Client: My target is a Jacalin-type lectin domain-containing protein from Alphaproteobacteria, possibly one domain of a longer chain. The family is best known for binding sugars. I also have a starting minibinder of 77 residues.
Target sequence: MKTFIYTFSILLYLILSTNKTFGAEFTIEGWGTEKQPTLFSYDSEKLFIVWTSKVQNVSSLGIRSVGECGGTIEIIDGQQIQNIMCESRNKYGKFNFKTNKAKGDAGEGAGNANTQSFIFVGGDGVWGDFVGVKCIGAYFGMPESHFMWKGKCNVPDSLIKNTKEKIANFKEDN
Starting binder sequence: SLEDAADRLFDSMANYASLFGEISEALDELLDALSSDDDDDDDEAIARLYERLRSLSSASDGEAARMSSLMDEIEEE

Modelled complex:
Amino acid sequence: MKTFIYTFSILLYLILSTNKTFGAEFTIEGWGTEKQPTLFSYDSEKLFIVWTSKVQNVSSLGIRSVGECGGTIEIIDGQQIQNIMCESRNKYGKFNFKTNKAKGDAGEGAGNANTQSFIFVGGDGVWGDFVGVKCIGAYFGMPESHFMWKGKCNVPDSLIKNTKEKIANFKEDN
Amino acid sequence: SLEDAADRLFDSMANYASLFGEISEALDELLDALSSDDDDDDDEAIARLYERLRSLSSASDGEAARMSSLMDEIEEE
Repeated sequence: MKTFIYTFSILLYLILSTNKTFGAEFTIEGWGTEKQPTLFSYDSEKLFIVWTSKVQNVSSLGIRSVGECGGTIEIIDGQQIQNIMCESRNKYGKFNFKTNKAKGDAGEGAGNANTQSFIFVGGDGVWGDFVGVKCIGAYFGMPESHFMWKGKCNVPDSLIKNTKEKIANFKEDN
Repeated sequence: SLEDAADRLFDSMANYASLFGEISEALDELLDALSSDDDDDDDEAIARLYERLRSLSSASDGEAARMSSLMDEIEEE
């Protein structure tokens, strides 16, 4: 029953939310569920976390995607390193991005917040030109294994313009 | 009454959704602080944003518990 409450509340949030997009900035807003992470505190100064999730997101272009993330988070000598791969898929193709350096709360879960850098490392359809785009993201854990996530990328104006043109001219060919 | 419990459940769901909005705003501010400015004031602003997120986490936990209690009340009726 709790899952239905959280799902409905998130749907209500999505209905009440409005996003306005300005300029060449590319953003992603996401919501997801995470598997309870496996945590190894194998040294007094070291932590290794295995994390996986399913995610839905909406980009600043208004495109909704679904996808998955998986990878690791390590704390070594007070420094947090993420190595999480995500894949998001929509009508116009797919894109892959990978996180790396991170700051904030180590680990995931309700009340934990962290930020990370990420980079687009793959994609097809209209998203292939995003490979190499560097971004920052912010994560916040919610009750019952839910989380919110946002990403922000500064991209060339030509990339956004070209992507919008590809979307506008998209046709379901034979 | 059942009608009173259902009204309070809807209010609790709306409050929970409103908390998502506040979290979303805090995340936007956090990303803005990290992406464009190198000022020393950014460290203090980031610390305040983490404290706000922790407060919102506590409020979210409280509202989730309230919703669960209201659902139990409706089931009993």
Where on the target does the binder sit?

Consultant: Mostly on strands. The greasy part of the site includes A113, I136, A138, Y139, F140, M142, P143 and M148, and the positive charges are K103, K150 and K152. G104, N112 and E144 sit in loops. The binder is too short to reach number 100, so any residue numbered above that is the target's. Every structure and binding outcome we discuss is a computer model's prediction, not a laboratory measurement. The starting design has no pose the model trusts.

Client: Trial 1 is M13E with F20K, both on the binder's helix 1. Without a trusted pose, I can't say what M13 or F20 touched. Is the predicted binding tighter or looser after these swaps?

Consultant: Tighter, by prediction, so both swaps carry forward as the best design so far. K20 now rests against M142, while E13 finds no steady partner. My inference is that trading two greasy side chains for charged ones leaves less sticky surface exposed, but the pair can't be separated.

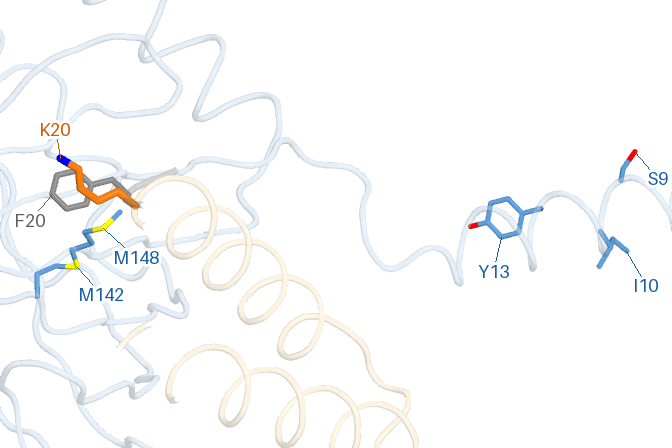
Close-up of F20K near the target's M142 and M148, with the old side chain in gray, the new one in orange and the target's residues in blue. Each close-up shows one of several predicted models, with close polar atoms joined by dashes; the description keeps to bonds found in a majority of the models.

Client: Trial 2 is S24W, D28Y and S35V, all on helix 1. S24 hydrogen-bonds to K150 through both its side chain and its backbone. D28 lies against K150 and forms a salt bridge with it, and S35 lightly touches I136 and K152. How would you describe the predicted impact?

Consultant: Negative, most likely. The best design so far stays as it was, and the variant has no trusted pose, so there are no new contacts to read. One likely factor is that D28Y removes a negative charge that pairs with the positive K150, though three swaps came together.

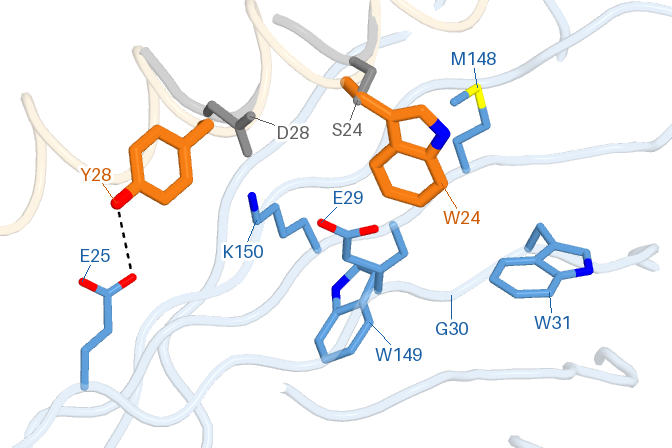
Close-up of S24W and D28Y near the target's M148, W149 and K150.

Client: Trial 3 is L31V on helix 1 with S57K on helix 2. L31 lies along I136, G137, A138, K150, G151 and K152, while S57 touches G111 and F140. Do these swaps make the binder stickier to the target?

Consultant: Yes, much stickier, by prediction, and both are kept. V31 holds all of those contacts except G151, and K57 touches the same two residues as before. L34 gains I136, while S24 loses its backbone hydrogen bond to K150. Valine is still greasy enough for this strand, but such small changes don't explain so large a gain.

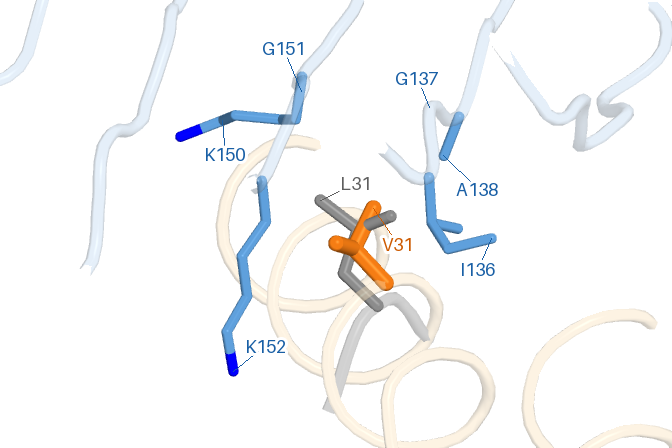
Close-up of L31V against the target's I136, G137, A138, K150 and K152.

Client: Trial 4 is L27F with K57Q. L27 is buried against A138, F140, M148 and K150, and K57 touches G111 and F140. Tighter or looser, as predicted?

Consultant: Much looser, as predicted, so neither swap is kept. The model no longer settles on a pose. Phenylalanine is greasy too, but it is bulkier than leucine and may not fit the same space. K57Q came along, so the blame isn't proven.

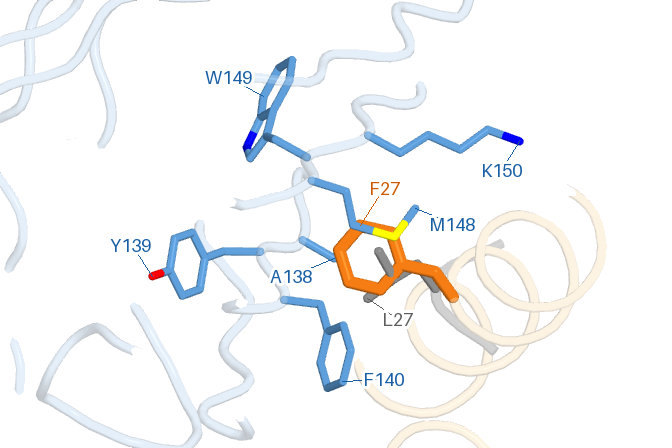
Close-up of L27F near the target's A138, F140, M148 and K150.

Client: Trial 5 is K57S, which restores the starting residue, with A64Y, also on helix 2. K57 touches G111 and F140, and A64 touches P143. What is the predicted impact?

Consultant: Positive, most likely, and both swaps join the best design so far. S57 hydrogen-bonds to N112 and stays on F140. Y64 covers P143 and reaches E144, while K20 loses M148. The larger aromatic side chain probably offers P143 more surface, though the gain belongs to the pair.

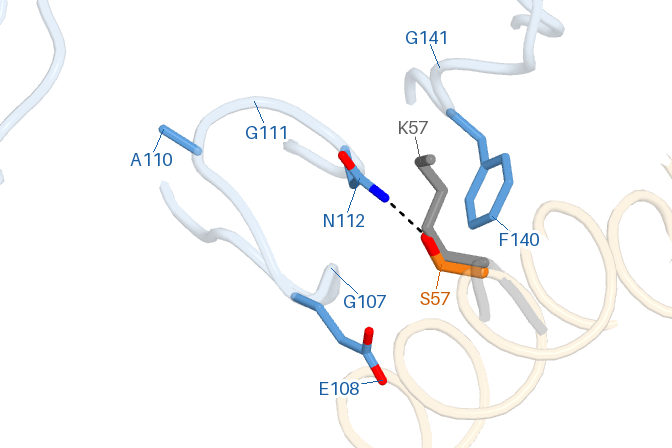
Close-up of K57S near the target's G111, N112 and F140.

Client: Trial 6 is K20F with D61G. K20 rests on M142, and D61 on helix 2 lightly touches P143. Is the binder predicted to be stickier?

Consultant: No, far less sticky, and the best design so far is unchanged. F20 touches both M142 and M148, and G61 still grazes P143. However, the whole pose shifts and Y16 loses M142. F20 gains a contact, so the contacts at that position don't explain the loss.

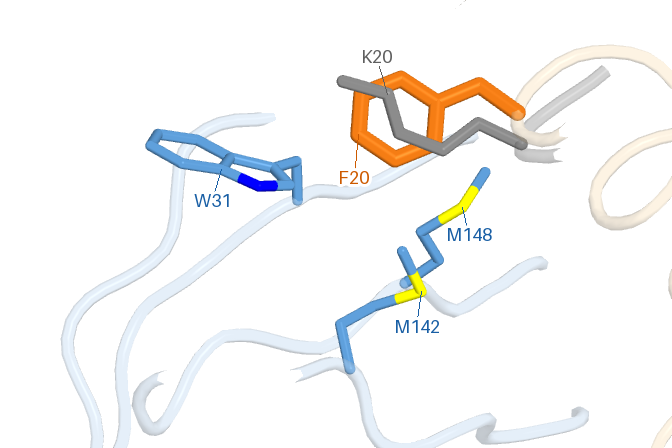
Close-up of K20F near the target's M142 and M148.

Client: Trial 7 is Y50M with S57K, both on helix 2. Y50 touches G104 and A113. S57 hydrogen-bonds to N112 and touches F140. Is that predicted to be tighter or looser?

Consultant: Neither, really, by prediction, and the best design so far stays. M50 keeps A113 but drops G104. K57 touches N112 and F140 and hydrogen-bonds to the backbone of G141. K20 gains M148 and Y64 gains a hydrogen bond to E144, but the binder's D32 now sits near the target's E25, which has the same charge. Gains and losses may simply cancel.

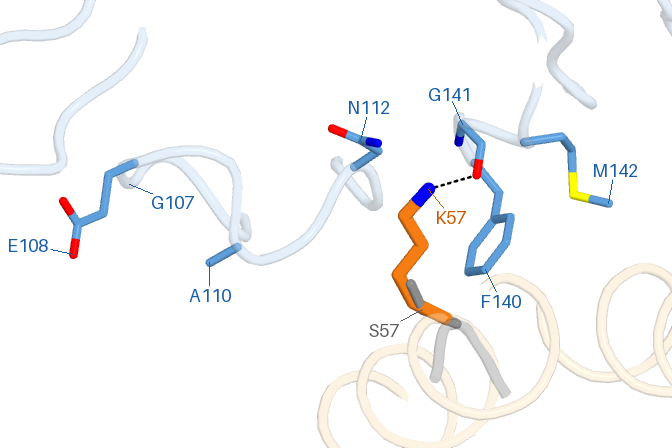
Close-up of S57K near the target's N112, F140 and G141.

Client: Trial 8 is K20F again, this time with Y50M. K20 rests on M142, and Y50 on G104 and A113. What is the predicted impact?

Consultant: Strongly negative, most likely, so neither is kept. F20 still touches M142 and M50 still touches A113, but the pose shifts and Y16 loses M142. Y50M came through trial 7 without harm beside S57K, so suspicion falls on F20. The contacts don't say why.

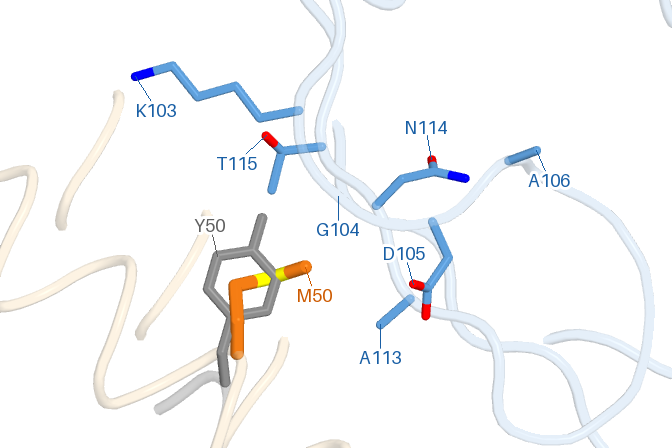
Close-up of Y50M near the target's G104, A113 and T115.

Client: Trial 9 is S24K with D61I. S24 hydrogen-bonds to K150, and D61 grazes P143. Does that make the binder stickier, by prediction?

Consultant: No, far less sticky, and the best design so far stands. K24 forms a salt bridge with the target's E29, I61 only brushes A110, and S57 gains G111. A likely problem is a second positive charge placed near K150, one the new salt bridge doesn't offset. D61I could also contribute.

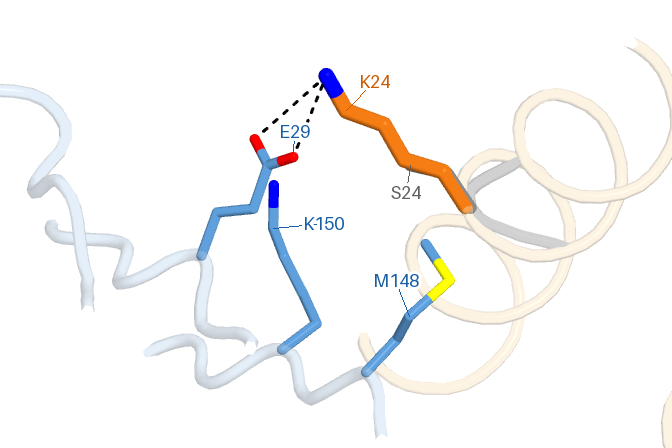
Close-up of S24K near the target's E29, M148 and K150.

Client: Trial 10 is L27N with S60L. L27 covers A138, F140, M148 and K150, and S60 on helix 2 grazes P143. Tighter or looser, as predicted?

Consultant: Much looser, as predicted, and neither swap is kept. No trusted pose remains. Asparagine is polar and probably a poor match for a largely greasy patch, although S60L changed at the same time.

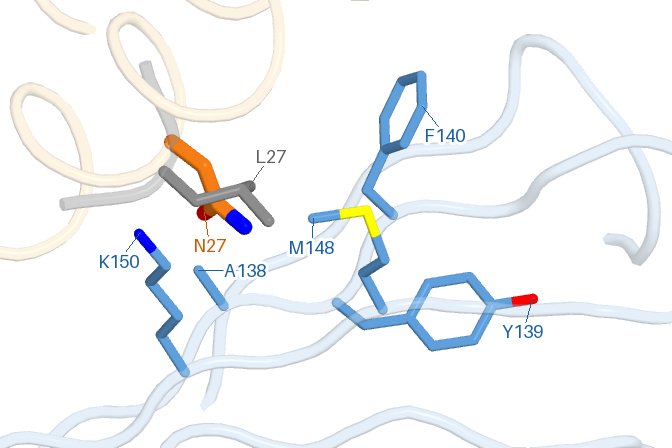
Close-up of L27N near the target's A138, F140, M148 and K150.

Client: Trial 11 is L27Q with S60N, at the same two positions and with the same starting contacts. What is the predicted impact?

Consultant: Strongly negative, most likely, so the best design so far is unchanged. The side chain of Q27 hydrogen-bonds to the backbone of A138 and M148 and still touches A138 and K150, but it loses F140. N60 grazes M142 and P143. Y50 gains a hydrogen bond to the backbone of T115 and S57 gains G111, while Y16 and I23 both lose M142 and D32 again sits near the like-charged E25. The new hydrogen bonds probably don't repay the lost greasy contact.

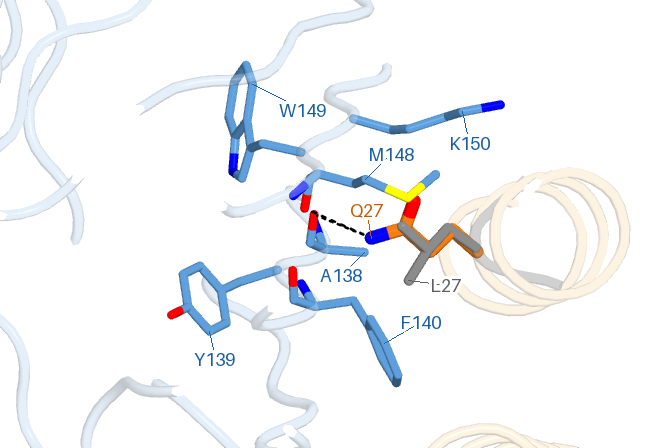
Close-up of L27Q near the target's A138, F140, M148 and K150.

Client: Trial 12 is L30A on helix 1 with R54N on helix 2. L30 rests on T115, and R54 lightly touches E108. Is the binder predicted to be stickier?

Consultant: No, far less sticky, and neither is kept. A30 only grazes A138, and N54 has no steady partner. L27 picks up Y139 and W149, which doesn't rescue the design. Alanine is probably too small to replace leucine here, but R54N isn't cleared.

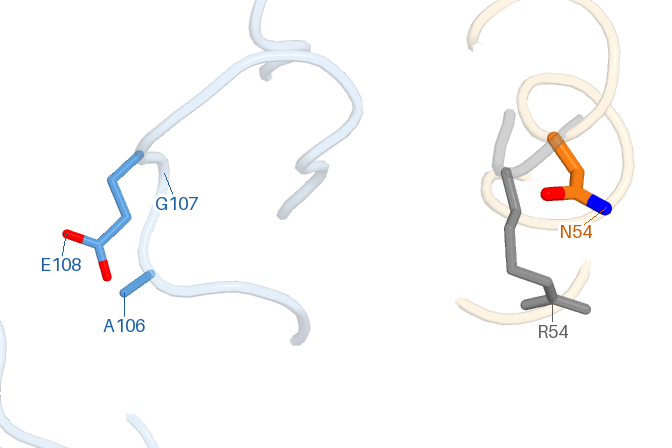
Close-up of R54N near the target's G107 and E108.

Client: Trial 13 is I23A and A33I on helix 1, with S60I on helix 2. I23 touches F140, M142 and M148, A33 touches nothing steadily, and S60 grazes P143. Tighter or looser, by prediction?

Consultant: Tighter, by prediction, and all three are carried forward. A23 keeps F140 and M148, I33 still has no steady partner, and I60 now covers F140 and P143. L27 gains Y139, S35 gains a backbone hydrogen bond to N154, and Y64 gains one to E144, while Y16 loses M142. Greasy I60 suits its neighbors, but no single swap can claim the gain.

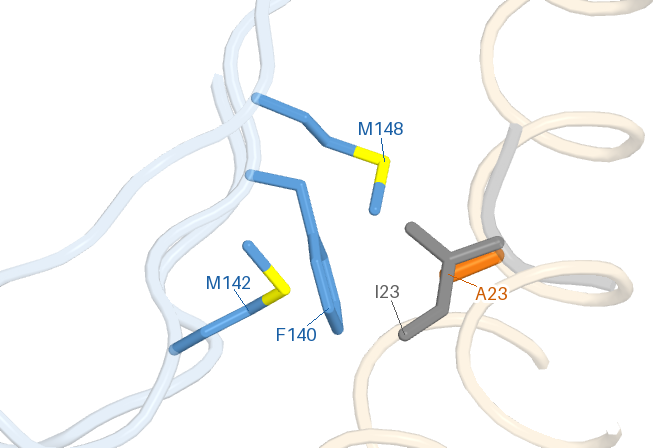
Close-up of I23A near the target's F140, M142 and M148.

Client: Trial 14 is S35T, Y50M and S57K. S35 touches I136 and K152, with its backbone bonded to N154. Y50 touches A113 and hydrogen-bonds to T115, and S57 touches F140. What is the predicted impact?

Consultant: Negligible, most likely, so the best design so far stays. T35 keeps every contact S35 had. M50 keeps A113 but loses T115, K57 touches G111, F140 and G141, and I60 gains M142. Threonine is small and polar like serine, which probably makes that swap mild.

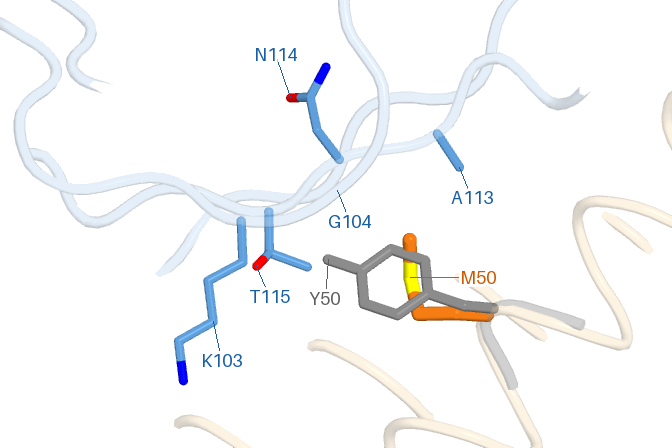
Close-up of Y50M near the target's A113 and T115.

Client: Trial 15 is K20Y with L53I. K20 rests on M142, and L53 on helix 2 touches A113 and F140. Does that make a stickier binder, by prediction?

Consultant: No, far less sticky, and neither is kept. Y20 touches M142 and M148, and I60 gains M142, but I53 keeps only F140. Losing A113 may matter. Y20 itself gains a contact, so the contacts don't settle the cause.

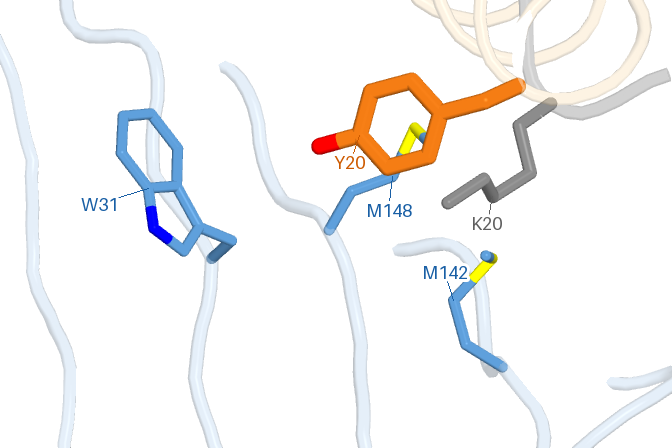
Close-up of K20Y near the target's M142 and M148.

Client: Trial 16 is K20A with S24A. K20 rests on M142, and S24 hydrogen-bonds to K150. Tighter or looser, as predicted?

Consultant: Neither, really, as predicted, and the best design so far is unchanged. A20 grazes M142 and M148, and A24 grazes M148 and K150. Y16 gains M142 and P143, I60 gains M142, and V31 loses G137. The lysine's charge and the serine's hydrogen bond seem dispensable here, perhaps because other contacts compensate.

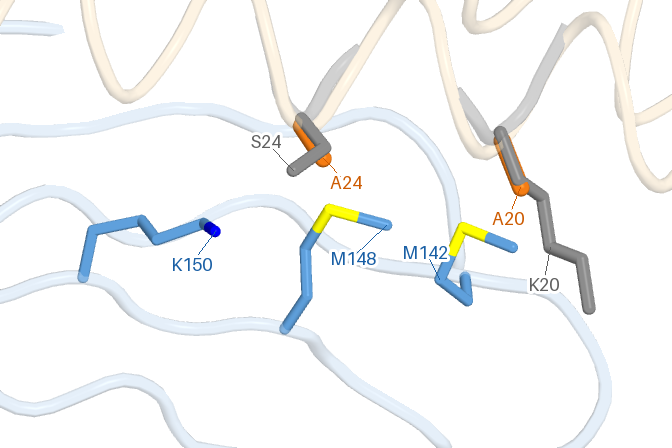
Close-up of K20A and S24A near the target's M142, M148 and K150.

Client: Trial 17 is A23E, L27S and S35H. A23 touches F140 and M148. L27 covers A138, Y139, F140, M148 and K150. S35 touches I136 and K152, with its backbone bonded to N154. What is the predicted impact?

Consultant: Strongly negative, most likely, so none is kept. The trusted pose is gone. E23 would set a charge against greasy F140 and M148, and S27 is small and polar where leucine was large and greasy. Either could contribute.

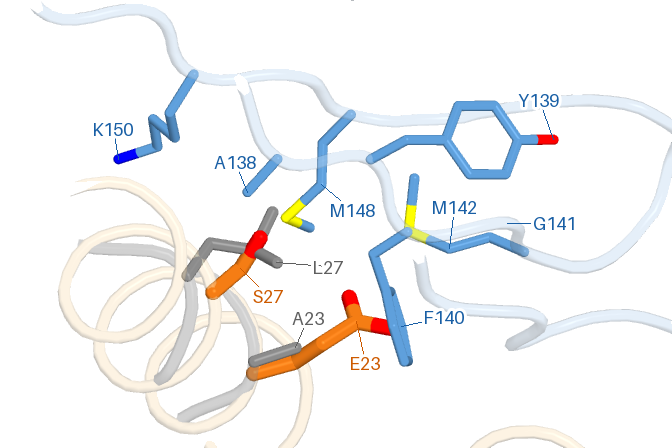
Close-up of A23E and L27S laid onto the earlier design's pose, near the target's A138, F140, M148 and K150.

Client: That was the last trial. Which design is best overall?

Consultant: The one from trial 13, predicted to bind far better than the start, with a confident modelled interface. It carries M13E, F20K, I23A, L31V, A33I, S60I and A64Y.
Final binder sequence: SLEDAADRLFDSEANYASLKGEASEALDELVDILSSDDDDDDDEAIARLYERLRSLSSAIDGEYARMSSLMDEIEEE

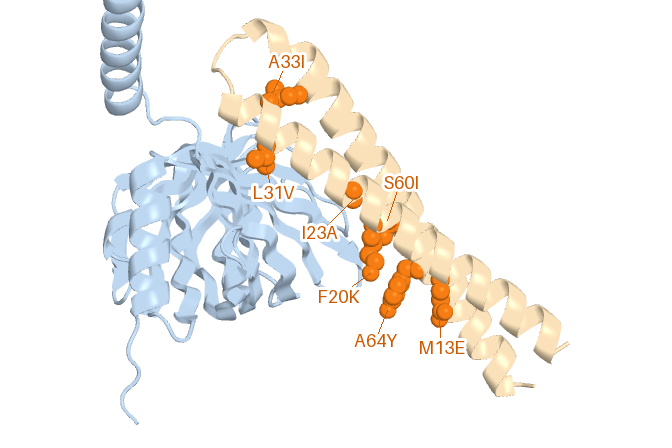
The whole final complex, with the target in pale blue, the binder in pale orange and the side chains that differ from the start as orange spheres.

Client: So what does this target want from a binder?

Consultant: The predictions favor a greasy core facing A138, F140 and M148, with L27 at its center. Phenylalanine, asparagine, glutamine and serine at 27 all came with large predicted losses, though always beside other swaps. L30 on T115 and L53 on A113 and F140 look worth keeping, on one shared trial each. Valine suits 31, and small alanine suits 23.

At the edge, I60 and Y64 cover P143, and both arrived in predicted gains. Near the lysines, the predictions favor keeping D28 on K150, and D32 pairs with K152 in the final model. Position 24 tolerates serine or alanine, but lysine there looks risky. At 35, serine and threonine both pass.

Position 20 accepts lysine or alanine. Avoid aromatics there: every trial that brought one in was predicted far worse, even where it touched more of the target. Positions 50 and 57 are more forgiving, since Y50M with S57K twice changed little. The broader lesson is that a new contact or hydrogen bond doesn't guarantee a better prediction, and whether any of these designs truly binds is still unknown.